Engineer: The target is UPF0147 protein RBG13Loki_4075, from Archaea.
Target sequence: MPRQTKTSKAAEAQKAIDNTVYMLDLIISDNQVPRNIRRTADEAKTALQNAKETPAVRASNAISLLDDLSNDPNCPVHTRTQIYQALSHLETIQD
Starting nanobody, numbered straight along the chain: QVQLQESGGGLVQPGGSLRLSCAASGRTSGIAASSWFRQAPGKEREFVATALVSRDRKFYADSVQGRFTVSRDNAKNTVYLQMNSLKPEDTAVYYCAILLRRPSPGYYDYWGQGTQVTVSS

Folding the sequences together gives this model.
Amino acid sequence: MPRQTKTSKAAEAQKAIDNTVYMLDLIISDNQVPRNIRRTADEAKTALQNAKETPAVRASNAISLLDDLSNDPNCPVHTRTQIYQALSHLETIQD
Amino acid sequence: QVQLQESGGGLVQPGGSLRLSCAASGRTSGIAASSWFRQAPGKEREFVATALVSRDRKFYADSVQGRFTVSRDNAKNTVYLQMNSLKPEDTAVYYCAILLRRPSPGYYDYWGQGTQVTVSS
């Protein structure tokens, strides 16, 4: 039973990573966002750009960091929506 | 374009339960998250709960954790909020909101008109 090709999976994963990096950059550059949250978003971006790992491993590492942010009581409402968009993109990456 | 219609609000006694529904119609492909917010008189709109579509991940505000449950019926394009052990401080207009899976400025793409929940005592 055929599934997505390896090349098609890689392209979709990179698109999801690119979309996530875009959202993380919005958080990182927003001076209204608490410094610890901006720093953790930067760490998630770094994890997504680690070419030594597969996209799935990069996504798993970033998801863990973003889950921590989702549970932070100091997370502003607008930042929370950006984190959810990032998570929704990353959670589509498989294998 | 997506239209959202909330229903299921009403008047209930403390300790009671309500189930809110939010039906989405129109073009509903590509939904990343369905969320509930509420706004009490004189207060800012606050986050209540989210169901992410991928992997069915859910998040709740501390004030409702353990009392409220969010769920989705993907076949019906409907999100639900089961509210148990209701308290007077839960009194608010409840809004559903849809976040599409796409690059955007980080705000919800569609909002419902809201449904009133009143917990009186």
The structures here are modelled, and each effect on binding is read from a computed score of the interface, not from an experiment.

Engineer: The first mutant is S54N/L100R, in CDR2 and CDR3. What do the two old residues touch, and what happens?

Analyst: In the starting design, Ser54 rests against the target's Glu91, while Leu100 only grazes the target's Gln85. The double mutant is predicted to bind far more weakly, so the starting design remains the parent. The model finds no placement it can trust, so there are no new contacts to explain the drop, and the pair doesn't show which mutation is to blame.

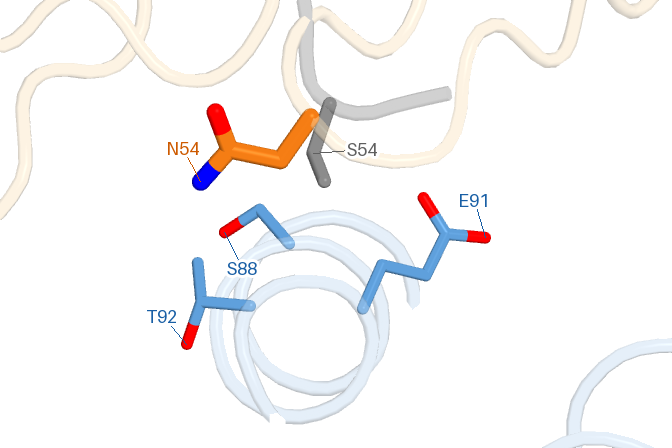
Close-up of S54N laid onto the earlier design's pose, near target residues Ser88, Glu91 and Thr92; the old side chain is gray, the new one orange and the target blue. Here and below, any dashes link polar atoms that lie close in one sampled model; some don't hold up in repeat predictions, and the text doesn't count them.

Engineer: Next is A32L/L100D, in CDR1 and CDR3. What do Ala32 and Leu100 contribute beforehand?

Analyst: Very little: Ala32 brushes the target's Ser88, and Leu100 brushes Gln85. Computed binding goes up by a large margin, and this mutant becomes the parent. Leu32 now packs against the target's His89, probably because it offers more nonpolar surface than Ala. Asp100 makes no steady contact. The whole pose also shifts: the binder's Asp62 gains a salt bridge with the target's Arg80, and Leu52 moves off Tyr84 and onto Ser88. The two mutations arrive together, so they share the credit.

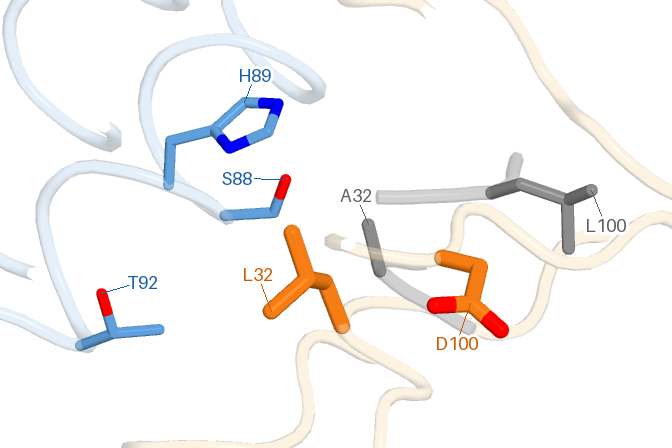
Close-up of A32L/L100D with target residues Ser88, His89 and Thr92.

Engineer: Position 32 now holds Leu, packed on the target's His89. What does an aromatic ring do there, in L32F?

Analyst: It is predicted to be very harmful, and Leu32 stays. No reliable pose emerges, so the new contacts can't be read. Phe is nonpolar like Leu but bulkier, and a likely reading is that this spot has no room to spare for the ring.

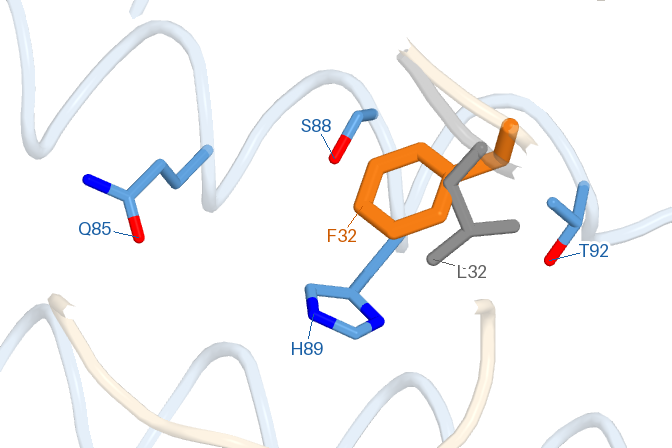
Close-up of L32F laid onto the earlier design's pose, near target residues Gln85, Ser88, His89 and Thr92.

Engineer: R57Y changes a charged residue in CDR2. What is Arg57 doing in the parent?

Analyst: It forms salt bridges with two acidic target residues, Asp67 and Glu91. The mutant ranks far worse, and the parent keeps its Arg. The model can't place Tyr57 with confidence, but the chemistry suggests a reason: Tyr carries no positive charge, so it can't replace either salt bridge.

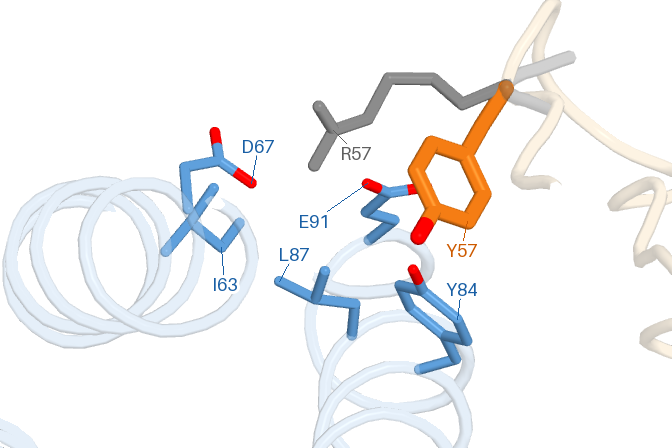
Close-up of R57Y laid onto the earlier design's pose, near target residues Ile63, Asp67, Tyr84, Leu87 and Glu91.

Engineer: Then L32D/L99G, which alters CDR1 and CDR3 together. Both old residues are Leu; where do they sit?

Analyst: Leu32 packs on the target's His89 and Leu99 on its Gln85. Losing both is predicted to weaken binding severely, and the parent is unchanged. Again there is no dependable pose. The likely trouble is that Asp puts a charge where a nonpolar side chain was packing, while Gly leaves no side chain at all at 99. How the damage divides between them is unknown.

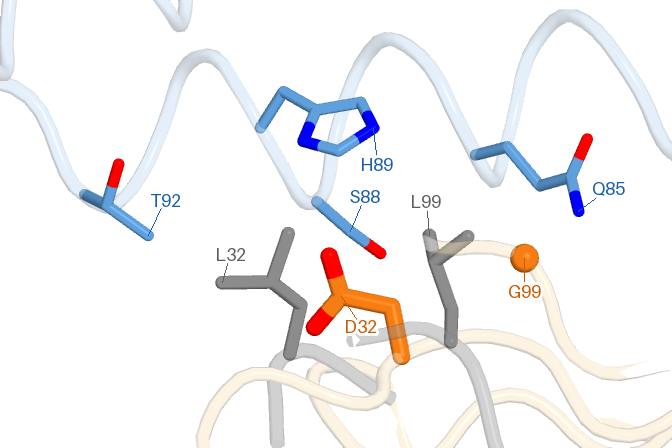
Close-up of L32D/L99G with target residues Gln85, Ser88, His89 and Thr92.

Engineer: L99F tests CDR3 position 99 alone. Does a ring do any better there than Leu, which packs on the target's Gln85?

Analyst: Neither better nor worse: the mutation is predicted to be harmless, and the parent keeps Leu99. Phe99 still packs on Gln85, which may be why so little changes. Two neighbouring contacts do vanish, Pro105 on the target's Asn19 and Tyr108 on Gln85, apparently at no real cost.

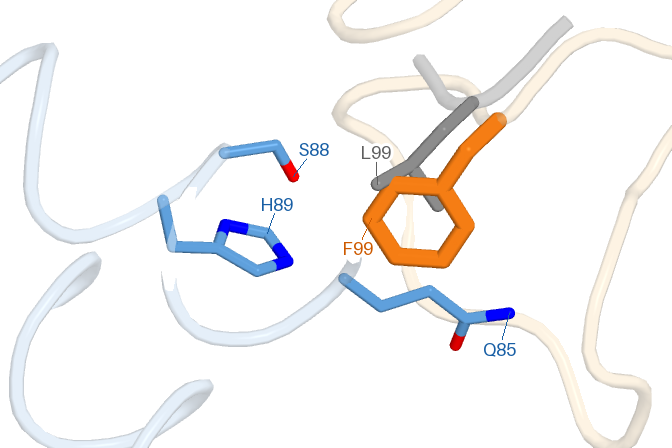
Close-up of L99F with target residues Gln85, Ser88 and His89.

Engineer: The next mutant, L32Y/L52F, puts aromatic residues in CDR1 and CDR2. What does Leu52 hold?

Analyst: Leu52 packs on the target's Leu87 and Ser88, next to Leu32 on His89. Computed binding goes down sharply, so both Leu residues stay. No trustworthy pose comes out. Both new side chains are bulkier than Leu, which may be the problem, and Phe at 32 already does harm by itself. Still, this pair can't separate Tyr32 from Phe52.

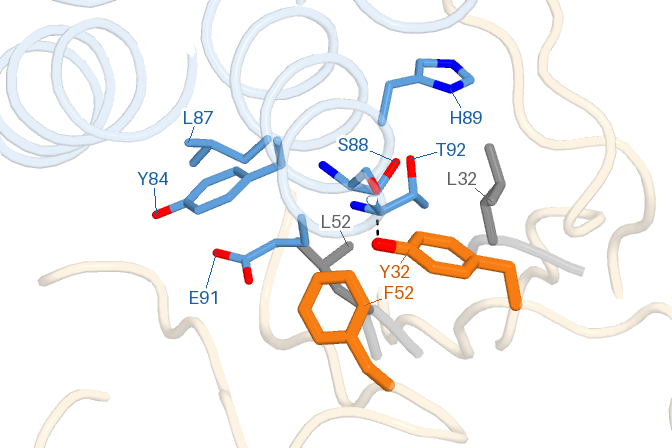
Close-up of L32Y/L52F with target residues Tyr84, Leu87, Ser88, His89, Glu91 and Thr92.

Engineer: L52Y/S54W stays within CDR2. Leu52 is on Leu87 and Ser88; what about Ser54?

Analyst: In this parent Ser54 packs on both Glu91 and Thr92 of the target. The mutant is predicted to bind much more weakly and is dropped. The model can't settle on a pose. Two large aromatic side chains replace smaller ones, so crowding is a fair guess, but neither mutation is tested alone.

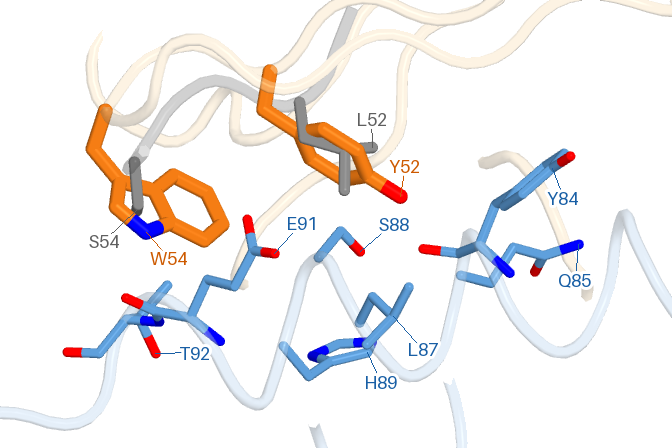
Close-up of L52Y/S54W laid onto the earlier design's pose, near target residues Tyr84, Gln85, Leu87, Ser88, His89, Glu91 and Thr92.

Engineer: Back to CDR1 with L32Q. Gln is close to Leu in size but polar. Can it stand in for Leu32 on His89?

Analyst: It ranks far worse, and Leu32 stays. This time there is a pose to inspect. The Gln32 side chain hydrogen-bonds to the backbone of the target's Thr92 and packs on that residue, and Arg57 still touches Glu91. But Leu52 loses Leu87, and Ser54 loses both Glu91 and Thr92. The new hydrogen bond probably doesn't repay that lost packing.

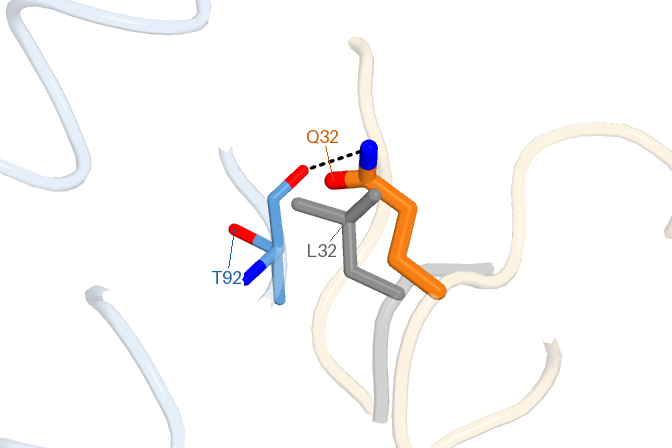
Close-up of L32Q, with the old binder laid onto the new pose, near target residue Thr92.

Engineer: L99T returns to CDR3, where Leu99 packs on the target's Gln85. What does a smaller, more polar residue do?

Analyst: It is predicted to strengthen binding, by a clear margin though not a huge one, and Thr99 is carried forward into the parent. Thr99 packs on His89 instead of Gln85. Leu32 now touches Ser88 as well as His89, and the backbone of Arg101 gains a hydrogen bond to the target's Asn19. Phe59 lets go of Leu87, and Pro105 of Asn19. The smaller side chain may let the neighbouring residues settle better.

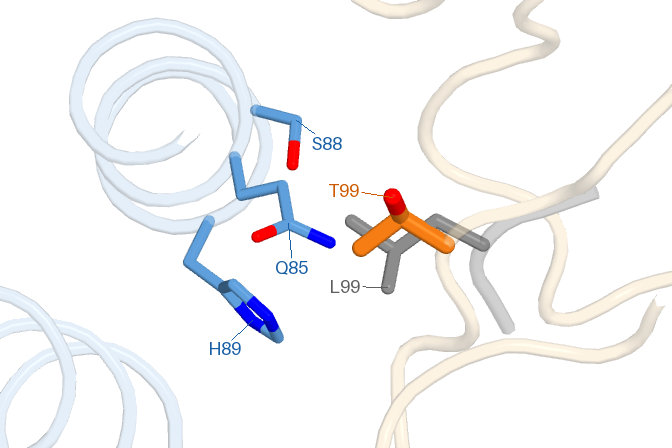
Close-up of L99T with target residues Gln85, Ser88 and His89.

Engineer: A33N/S104P touches CDR1 and CDR3. Do Ala33 and Ser104 matter in the new parent?

Analyst: Their contacts are slight: Ala33 skims the target's Ser88, and Ser104 has no steady contact. Yet computed binding goes down heavily, and the parent stands. Oddly, Asn33 looks busy, packing on Ser88 and hydrogen-bonding to both its backbone and its side chain. Pro104 touches nothing steadily, and Arg101 loses its backbone hydrogen bond to Asn19. The contacts don't account for so large a drop.

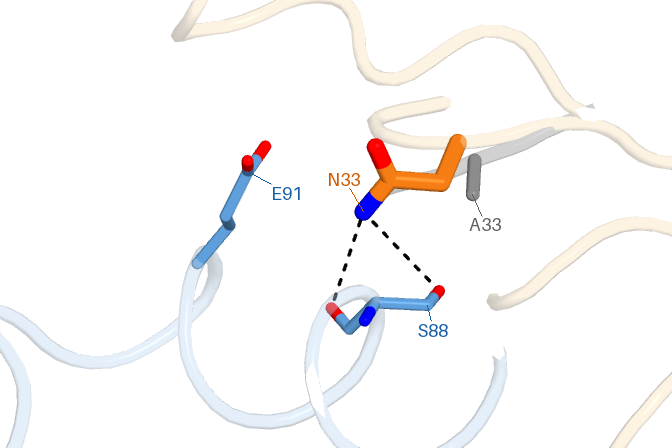
Close-up of A33N, with the old binder laid onto the new pose, near target residues Ser88 and Glu91.

Engineer: Now S54G/T99L, in CDR2 and CDR3. Ser54 packs on Glu91 and Thr99 on His89. What follows?

Analyst: The mutant ranks far worse and goes no further. Leu99 returns to Gln85, undoing a change that was predicted to help, so some loss is expected from that alone. Gly54 barely reaches Glu91, probably because it has no side chain to pack, although the backbone of Arg55 gains a hydrogen bond to that residue. The share owed to Gly54 isn't isolated.

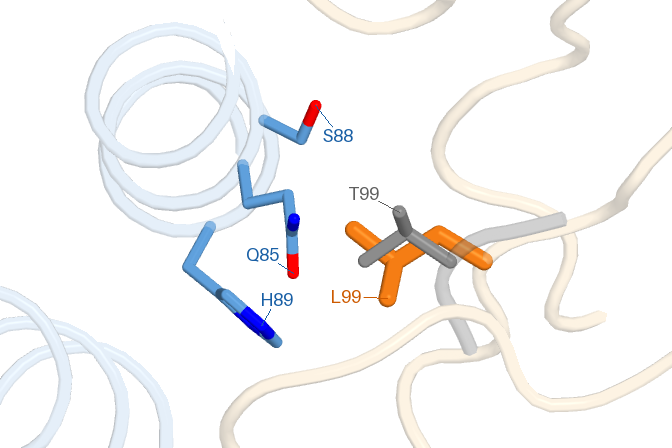
Close-up of T99L with target residues Gln85, Ser88 and His89.

Engineer: A33N comes up again, this time without a partner. Ala33 still only skims the target's Ser88. Is Asn any better alone?

Analyst: No, it is predicted to be just as plainly harmful, and Ala33 stays. So Asn33 is enough to do the damage without Pro104. The model offers no confident pose here, which also makes the hydrogen bonds seen in the double mutant look less dependable. Asn is larger and more polar than Ala, and this spot may tolerate neither.

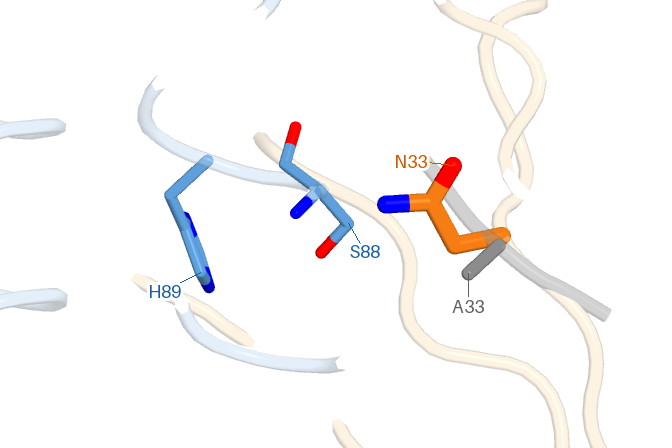
Close-up of A33N laid onto the earlier design's pose, near target residues Ser88 and His89.

Engineer: And A33N/T99L, which pairs that mutation with Leu at 99 in place of the Thr that packs on His89?

Analyst: Binding is again predicted to weaken greatly, and the parent keeps Ala33 and Thr99. Neither new side chain can be placed reliably. Asn33 is harmful by itself, so it probably drives much of the loss, and Leu99 offers no rescue.

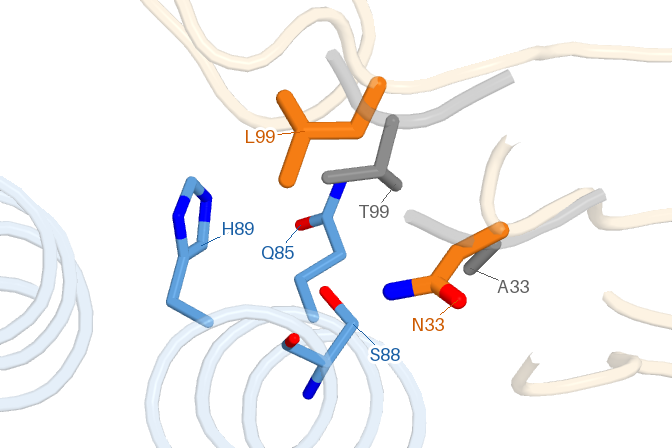
Close-up of A33N/T99L laid onto the earlier design's pose, near target residues Gln85, Ser88 and His89.

Engineer: R102G removes a charged side chain from CDR3. What does Arg102 reach?

Analyst: Hardly anything; it just grazes the target's Lys15. Computed binding holds level, and the parent keeps Arg102. Gly102 has no steady contact, Pro105 regains Asn19, and Arg101 loses its backbone hydrogen bond to that same residue. Arg and Lys are both positively charged, so there was probably little attraction to lose.

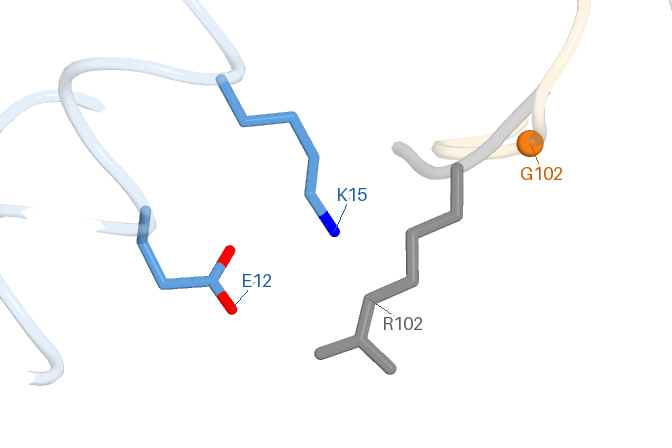
Close-up of R102G with target residues Glu12 and Lys15.

Engineer: L32Q gets a second look, now that Thr99 is in place and Leu32 packs on both Ser88 and His89. Does the new background help it?

Analyst: It doesn't: the mutant still ranks far worse, and Leu32 remains. The pose shifts, and Gln32 ends up without a steady contact, not even the hydrogen bond it made in the earlier background. With Gln failing in both, a polar side chain looks like a poor substitute for Leu here.

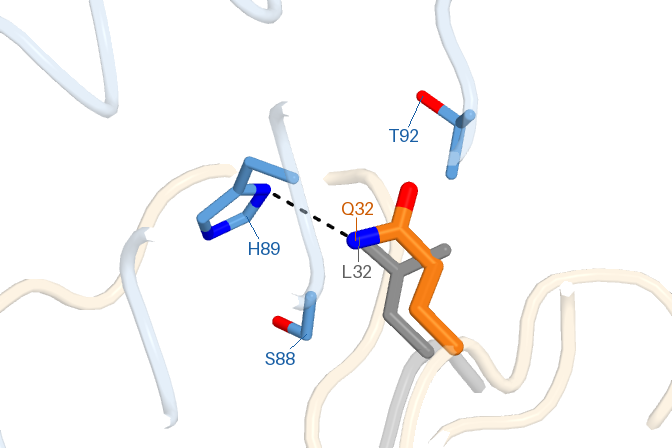
Close-up of L32Q with target residues Ser88, His89 and Thr92.

Engineer: R102G/Y107E adds a second CDR3 mutation to the Gly. Does Tyr107 touch the target in the parent?

Analyst: Not steadily, and Arg102 only grazes Lys15. The double mutant is predicted to bind about as tightly as the parent, which is kept. Glu107 makes a hydrogen bond to the target's Gln85, but through its backbone, so the new acidic side chain isn't responsible. Arg101 again loses its bond to Asn19 while Pro105 gains packing there, and those small exchanges may simply cancel.

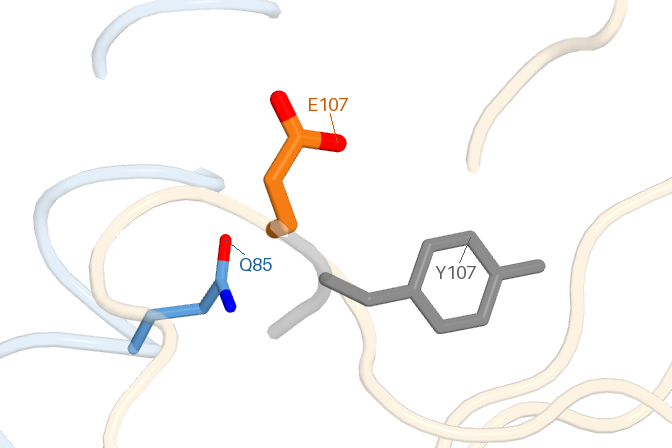
Close-up of Y107E, with the old binder laid onto the new pose, near target residue Gln85.

Engineer: S54G/D109G puts Gly in CDR2 and CDR3. Ser54 is on Glu91; does Asp109 do anything?

Analyst: It has no steady contact before or after. The mutant ranks worse, a plain drop but not a drastic one, and isn't adopted. Gly54 is left barely touching Glu91, and the backbone hydrogen bond from Arg55 to Glu91 appears once more. Lost side-chain packing at 54 is the likelier cause, though Gly109 can't be ruled out.

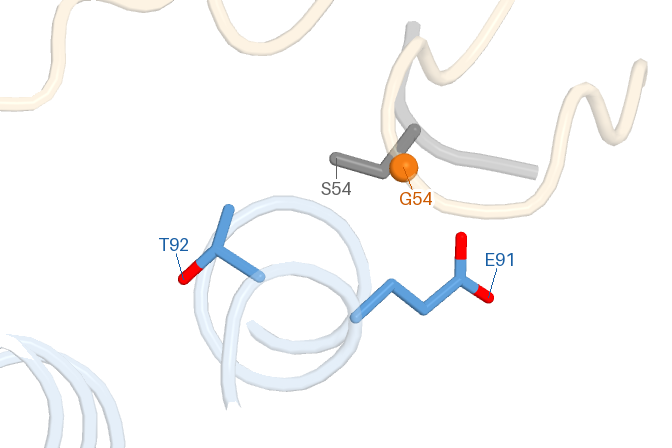
Close-up of S54G with target residues Glu91 and Thr92.

Engineer: S34M places a larger nonpolar residue in CDR1. What does Ser34 touch?

Analyst: Nothing steady on the target, and neither does Met34. The mutation is predicted to be harmless, with no real change, so the parent keeps Ser34. Phe59 regains packing on Leu87, but that brings no visible benefit. A residue away from the contact surface probably has little direct influence.

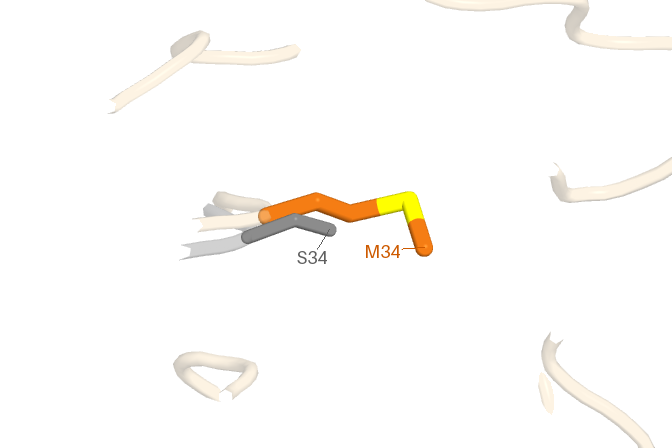
Close-up of S34M; no target residue lies close enough to be drawn.

Engineer: Which design stands as the best overall, and what does it carry?

Analyst: It is the parent with A32L, L100D and L99T, and it is predicted to bind far more tightly than the starting nanobody.
Best design: QVQLQESGGGLVQPGGSLRLSCAASGRTSGILASSWFRQAPGKEREFVATALVSRDRKFYADSVQGRFTVSRDNAKNTVYLQMNSLKPEDTAVYYCAITDRRPSPGYYDYWGQGTQVTVSS

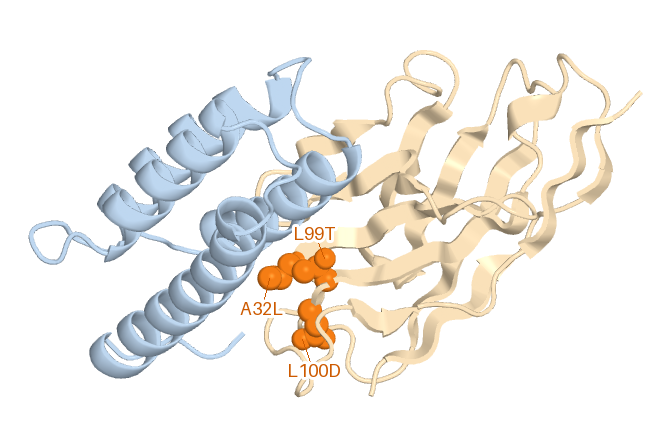
The whole final complex, with the target pale blue, the binder pale orange, and the side chains that differ from the start shown as orange spheres.

Engineer: So what does this target want from a binder?

Analyst: The predictions favor a nonpolar patch flanked by charges. At the patch, Leu32 packs on the target's Ser88 and His89, and Leu52 on Leu87 and Ser88. Position 32 is the most demanding: Phe and Gln each fail there alone, and Tyr and Asp fail in pairs. Aromatic residues at 52 also fail, but only alongside other mutations. Next door, position 33 should stay small, since Asn is harmful even alone.

Among the charges, Arg57 matters most, bridging Asp67 and Glu91, and uncharged Tyr can't replace it. The final model also pairs Arg101 with Glu12 and Asp62 with Arg80. Those two are worth keeping on their contacts, though neither is tested by mutation. The same goes for Phe47, Thr50 and Phe59, which gather around Tyr84.

At 99, Thr on His89 is favored over Leu, and Phe does no better than Leu. At 54, Ser on Glu91 outranks every mutant that replaces it with Asn, Trp or Gly, though always with a second mutation present. Asp100 belongs to the best design, but its own share is unproven, as it arrives with Leu32 and shows no steady contact.

Positions 34 and 102 look tolerant, so they offer little to gain. The broader caution is that a new hydrogen bond is no guarantee: Gln32 and Asn33 each gain one in some model, and both still rank far worse.